# Editing an antibody Fv against a DUF2218 protein

The target is a DUF2218 domain-containing protein from Actinomycetes: MTILSSRADVPTDAPARYAKQLVSHLGRKAPFTEDADGAWTITVGEARGRILVGDGVLTLHVEASDVETLDRLEHALGSHLERFGARAGLTVAWRRDAD

The starting Fv, with its heavy (H:) and light (L:) chains each numbered sequentially: VH: QVQLQQPGAELVKPGASVKLSCKASGYTFTNYLIHWVKQRPGRGLEWIGRIFPHNGYTKYNEKFKSKATLTVDKPSSTAYMQLSSLTSEDSAVYYCAREDVIGYAALDYWGQGTTVTVSS VL: QAVVTQESALTTSPGETVTLTCRSSTGAVRNGWGANWVQEKPDHLFTGLIGGTRYRVPGVPARFSGSLIGNKAALTITGAQTEDEAIYFCALSPFGGPVFGGGTKLTVL

Predicted complex (target, then binder):
Amino acid sequence: MTILSSRADVPTDAPARYAKQLVSHLGRKAPFTEDADGAWTITVGEARGRILVGDGVLTLHVEASDVETLDRLEHALGSHLERFGARAGLTVAWRRDAD
Amino acid sequence: QVQLQQPGAELVKPGASVKLSCKASGYTFTNYLIHWVKQRPGRGLEWIGRIFPHNGYTKYNEKFKSKATLTVDKPSSTAYMQLSSLTSEDSAVYYCAREDVIGYAALDYWGQGTTVTVSS
Amino acid sequence: QAVVTQESALTTSPGETVTLTCRSSTGAVRNGWGANWVQEKPDHLFTGLIGGTRYRVPGVPARFSGSLIGNKAALTITGAQTEDEAIYFCALSPFGGPVFGGGTKLTVL
């Protein structure tokens, strides 16, 4: 089984605030769990989305076993972040890992 | 409120094609997949396929790959299914239903269905 | 491909707990197959109840719950109501897309 992954690093001066907005909004549909590193993880079947709060950056990471599921997670995380950060001009650019 | 609006009926001739519509309202169209489902009396429900309006990606039930073509028009928030080379076996009620792209995959809202009658 | 099997009919009474099941010809239902439960009421009125095996659609009454029981997906109605009389379909997605069961006609007397 091949695991596909994708990542977006979003520069922002408010990464923790945007992370909380994402977790609160999407968490109504499926629970996030917080891990020891302070990252938030959502699991849908065998697919995973992660929100990582860094210094001046919010990192979104997704992994899935098929392209359709990867597309769904990228869109769910990325489009909501762009909406929340519209006034700040946030854009989410996904980079897929070579395999 | 969330609605998936479908025409009630289509009467078509054998050998023709028909393009069924499913107009979405009350939610962000690109955040939900649209599924198409066939229902005939005594035959239950058959999944035809789904489309992701965000990027147009489709997945089909193998049985329907040569019969159905799924498309979307994002500006009008409308999904379409074209059925080709119609026969009496295609007479059925056809539903669209949405599925959230995140969360746990419920087919939460359904259209009321379009009854397609193939008659000479 | 897979055949999804449900009870053809079940009868219950108001206030009783009833469990509908959904199984696959290919083996035990896996958590990742995302069992979906849909209610059909007269005049082709379809409403989603459960997705992802156990997650209730917002607005669906709390008496509806989904789970795995043994090798099967299950829909449990705790304290059935007369308005719960309907046909209930499950769908399993073991590979690629949903496969619907034949539906269970629930009668509440």

All structures and binding effects here are computed rather than measured.

## 1. H:N55D

Relative to the starting design, our first template, H:N55D is predicted to bind far worse. H:Asn55 in CDR-H2 hydrogen-bonds to the target's Asp71. The variant has no reliable pose to inspect, but replacing an amide donor with a carboxylate would put like charges face to face, a plausible cause of the loss. The template keeps asparagine.

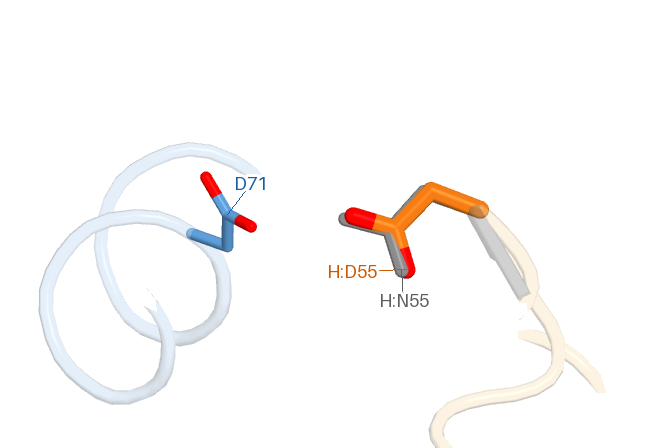
H:N55D laid onto the template's pose beside target Asp71, with the old side chain gray, the new one orange and the target blue. Each close-up shows one of several predicted models, with close polar atoms joined by dashes; the text goes by what most predictions agree on, which may be fewer bonds.

## 2. H:T30Y and H:Y57N

Together, H:T30Y and H:Y57N sharply decrease the Fv's predicted affinity. In the template, H:Thr30 in CDR-H1 makes a backbone hydrogen bond to target His75, and H:Tyr57 in CDR-H2 rests against target Glu68. Extra bulk at H:30 might displace the backbone, while asparagine at H:57 gives up an aromatic face. The new pose is uncertain and neither edit can be singled out. Both are dropped.

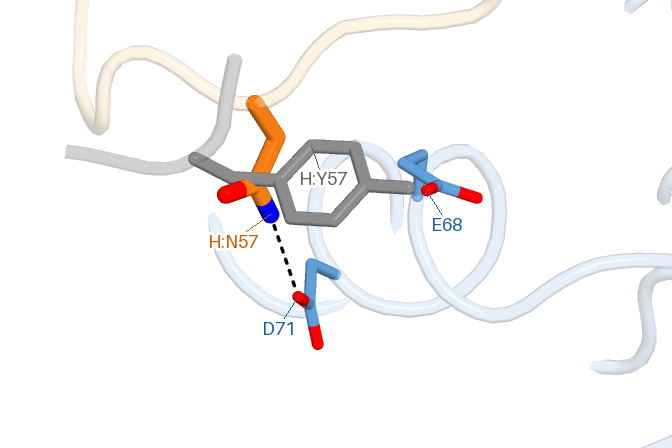
H:Y57N with target Glu68 and Asp71.

## 3. H:L33I and H:G103Q

Applied to the template, H:L33I with H:G103Q is predicted to strongly disfavor binding. H:Leu33 in CDR-H1 lies against target Arg72, and H:Gly103 in CDR-H3 just grazes target Lys29, Ala30 and Val44. Isoleucine branches closer to the backbone, and glutamine adds a side chain where there was none. Either could spoil the fit, but without a dependable pose that is conjecture. Neither is kept.

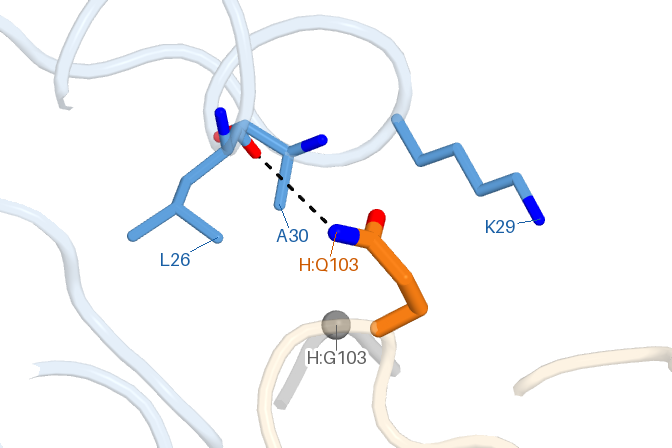
H:G103Q with target Leu26, Lys29 and Ala30.

## 4. H:F52G

Compared with the template, H:F52G is expected to bind much more weakly. The ring of H:Phe52 in CDR-H2 spans Asp71, Arg72 and His75 on a target helix. Glycine removes that surface and may loosen the loop, which could explain why the variant cannot be placed with confidence. Phenylalanine stays.

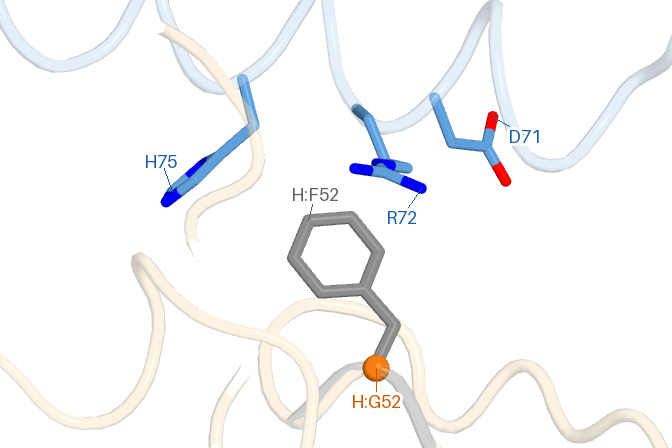
H:F52G laid onto the template's pose, with target Asp71, Arg72 and His75.

## 5. H:T28I

Within the Fv, H:T28I increases predicted affinity for the target. H:Thr28 in CDR-H1 makes no consistent contact, whereas isoleucine just reaches target Arg83. It may cover some of the arginine's aliphatic stem, though so light a touch is only a partial explanation. This variant becomes the template.

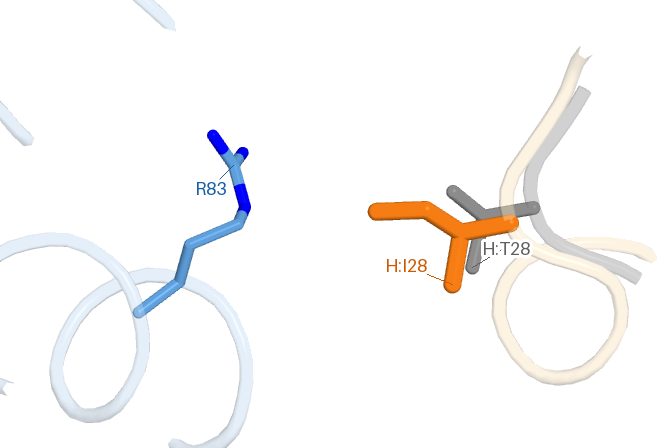
H:T28I with target Arg83.

## 6. H:N55D

On the new template, H:N55D strongly disfavors modelled binding. H:Asn55 still hydrogen-bonds to target Asp71, and aspartate again leaves the pose unresolved. H:Ile28 apparently cannot offset the likely repulsion, and the edit is discarded.

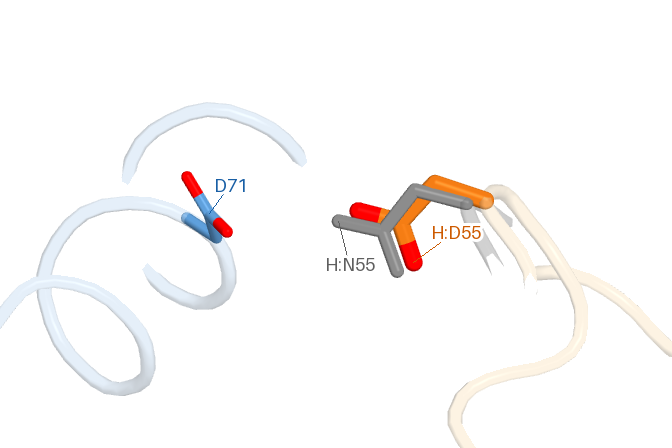
H:N55D superimposed on the template's pose, with target Asp71.

## 7. H:N55R

Relative to the template, H:N55R is predicted to bind about the same. In place of asparagine's hydrogen bond, arginine lies along target Asp71 and forms salt bridges with it and target Glu74. Nearby, H:His54 gains a hydrogen bond to Asp71, and H:Tyr57 settles against target Val67 and Asp71.

However, the new charge also approaches target Arg96. That repulsion, with the cost of ordering and desolvating a long side chain, may cancel the gains. The template retains H:Asn55.

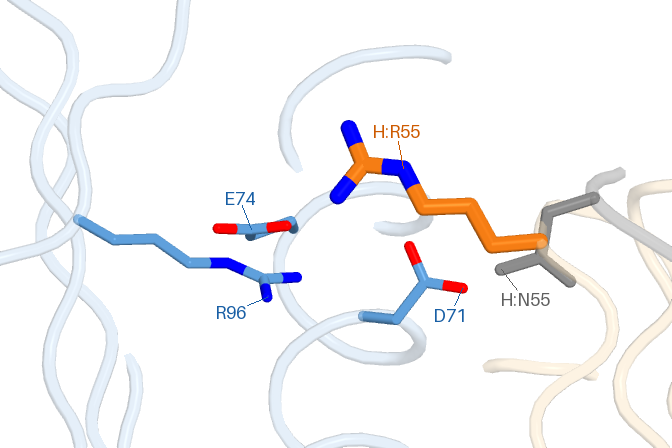
H:N55R with target Asp71, Glu74 and Arg96.

## 8. H:E99Y and H:V101F

Within CDR-H3, H:E99Y and H:V101F together greatly decrease predicted affinity. Both original residues hold target Arg72: H:Glu99 through a salt bridge, H:Val101 through a backbone hydrogen bond and packing that extends to target Ala76. No trustworthy pose emerges for the variant. Lost charge pairing, crowding by the rings or both could be responsible, and the pair is set aside.

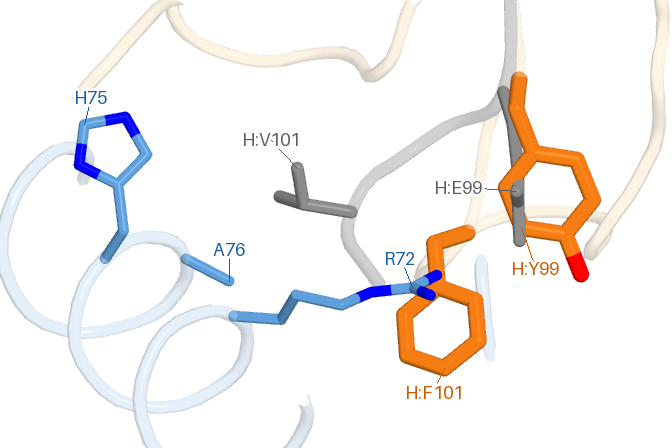
H:E99Y and H:V101F laid onto the template's pose, with target Arg72, His75 and Ala76.

## 9. H:N31D

Applied to the template, H:N31D is predicted to favor binding. H:Asn31 in CDR-H1 hydrogen-bonds to target His75. Aspartate, nearly the same shape, keeps that bond and adds a salt bridge to target Arg83, the likely source of the gain. The substitution that meets an acid at H:55 here meets a base, and it is carried forward.

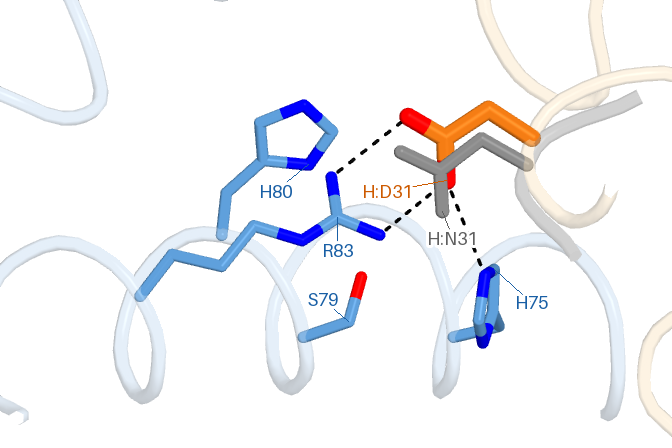
H:N31D with target His75, Ser79, His80 and Arg83.

## 10. H:G103R

Relative to the updated template, H:G103R is predicted to bind worse. Where glycine skims target Lys29, Ala30 and Val44, arginine presses against Lys29, and H:Tyr104 picks up contact with Val44. But H:Val101 loses its backbone hydrogen bond to target Arg72, and H:Ile102 comes away from target Leu73. The added bulk seems to disturb the seating of CDR-H3, so glycine stays.

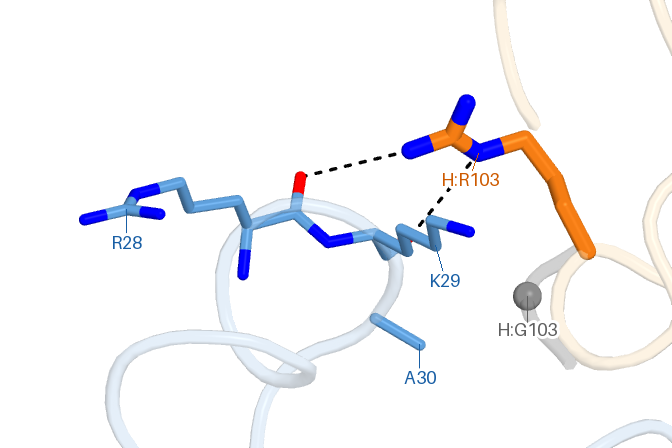
H:G103R with target Arg28, Lys29 and Ala30.

## 11. H:V101I and L:F95R

Within the Fv, H:V101I and L:F95R together increase predicted affinity. H:Ile101 preserves valine's backbone hydrogen bond and packing with target Arg72, and also lies against target His75 and Ala76. Position L:95 in CDR-L3 makes no persistent contact as either phenylalanine or arginine. The contacts suggest that isoleucine's extra carbon fills space along the helix, but no variant isolates it. Both edits enter the template.

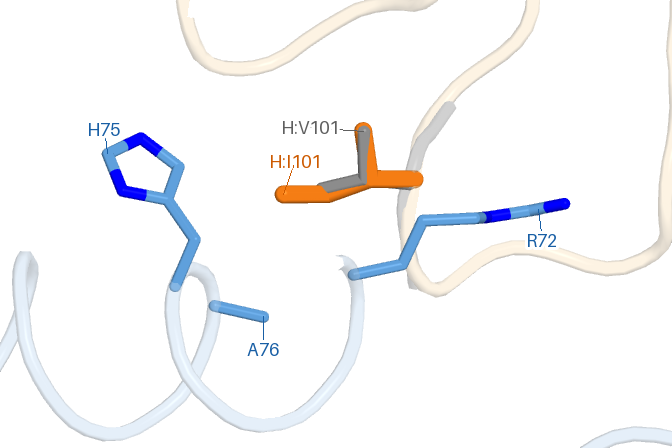
H:V101I with target Arg72, His75 and Ala76.

## 12. H:N55D

Applied to this template, H:N55D is expected to strongly disfavor binding. This time the Fv takes a shifted pose, with H:55 hydrogen-bonding to target His75 instead of Asp71. H:Thr30 and H:Asp31 lose their bonds to His75, and H:Ile28 leaves target Arg83. H:Asp31 finds a salt bridge to target Lys29 and a hydrogen bond to target His80, but H:Arg50 ends up near the like charge of target Arg72.

Avoiding an acid–acid pair appears to pull the interface out of register. The template is unchanged.

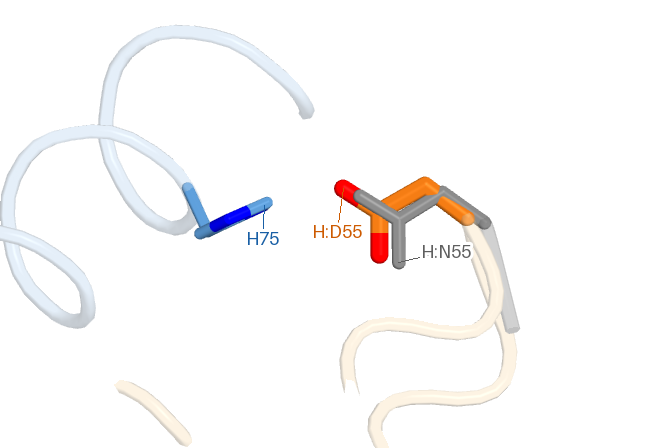
H:N55D with target His75, the template laid onto the variant's pose.

## 13. H:G103R

Against the current template, H:G103R is expected to bind more weakly. Arginine again leans on target Lys29, where glycine only brushes that residue and target Val44. H:Ile101 loses its backbone bond to target Arg72, H:Ile102 parts from target Ile42, and H:Arg50 sits close to Arg72. The repeated loss of that backbone bond supports the idea that the loop is displaced. Glycine is retained.

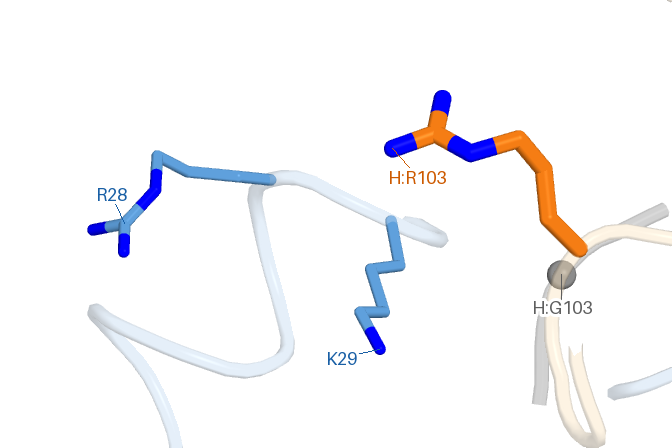
H:G103R with target Arg28 and Lys29.

## 14. L:R95M

In the light chain, L:R95M leaves predicted affinity essentially unaltered. L:Arg95 has no stable partner on the target, and methionine makes only glancing contact with target Ser65 and Asp66. The position seems too peripheral for this exchange to matter, and arginine remains.

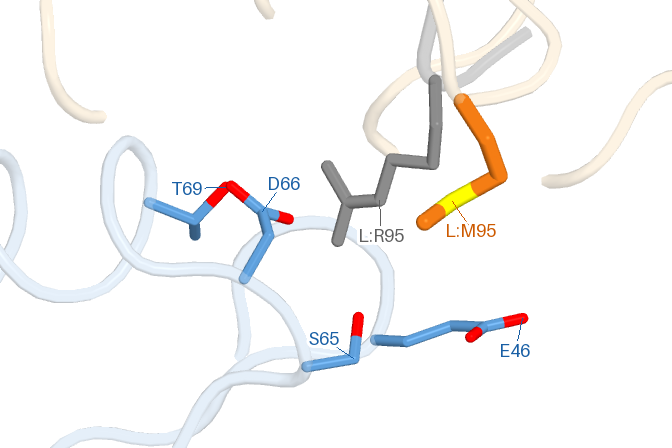
L:R95M with target Glu46, Ser65, Asp66 and Thr69.

## 15. H:L33A

Applied to the template, H:L33A strongly disfavors computed binding. Leucine packs against target Arg72, while alanine makes no lasting contact. H:Phe52 slides from target Asp71 and His75 toward Glu68, and H:Asp31 loses its bond to His75, although H:His54 gains one to Asp71. Leucine thus appears both to support Arg72 and to keep its own neighbors aligned. Alanine is not adopted.

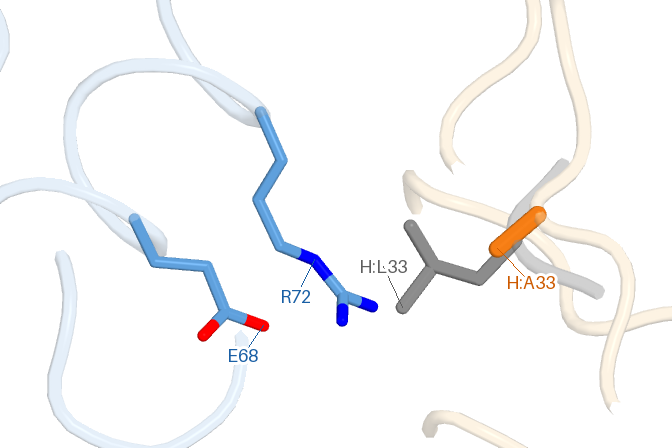
H:L33A with target Glu68 and Arg72.

## What the target asks of a binder

The best design is variant 11, which carries H:T28I, H:N31D, H:V101I and L:F95R. Its interface is confidently modelled, and it is predicted to bind far better than the starting Fv.

Final design: VH: QVQLQQPGAELVKPGASVKLSCKASGYIFTDYLIHWVKQRPGRGLEWIGRIFPHNGYTKYNEKFKSKATLTVDKPSSTAYMQLSSLTSEDSAVYYCAREDIIGYAALDYWGQGTTVTVSS VL: QAVVTQESALTTSPGETVTLTCRSSTGAVRNGWGANWVQEKPDHLFTGLIGGTRYRVPGVPARFSGSLIGNKAALTITGAQTEDEAIYFCALSPRGGPVFGGGTKLTVL

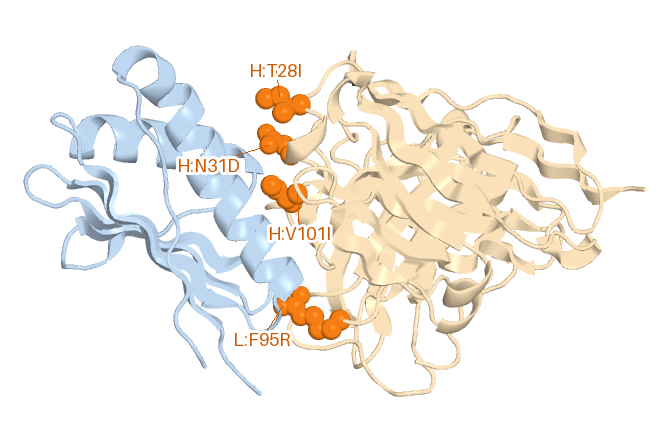
The final complex, with the target pale blue, the Fv pale orange and the side chains that differ from the start as orange spheres.

The predictions favor a heavy-chain grip on the target helix bearing Asp71, Arg72 and His75. Arg72 is served by an acid at H:99, leucine at H:33 and the backbone of H:101, while an aromatic ring at H:52 spans the helix. Medium-sized aliphatic side chains suit H:101 and H:102, the latter reaching target Ile42 and Leu73. Toward target Arg83, isoleucine at H:28 and aspartate at H:31 each improve predicted binding. At the other end, H:Arg50 and H:Tyr57 meet target Glu68, though neither is tested alone.

Opposite target Asp71, the predictions favor a hydrogen-bond donor at H:55, with asparagine and arginine about equal. They argue against aspartate there, against trimming H:Leu33 or H:Phe52, and against a long side chain in place of H:Gly103. Aromatic rings at H:99 and H:101 together are also disfavored. Added contacts seem to pay only when the hold on target Arg72 and His75 survives.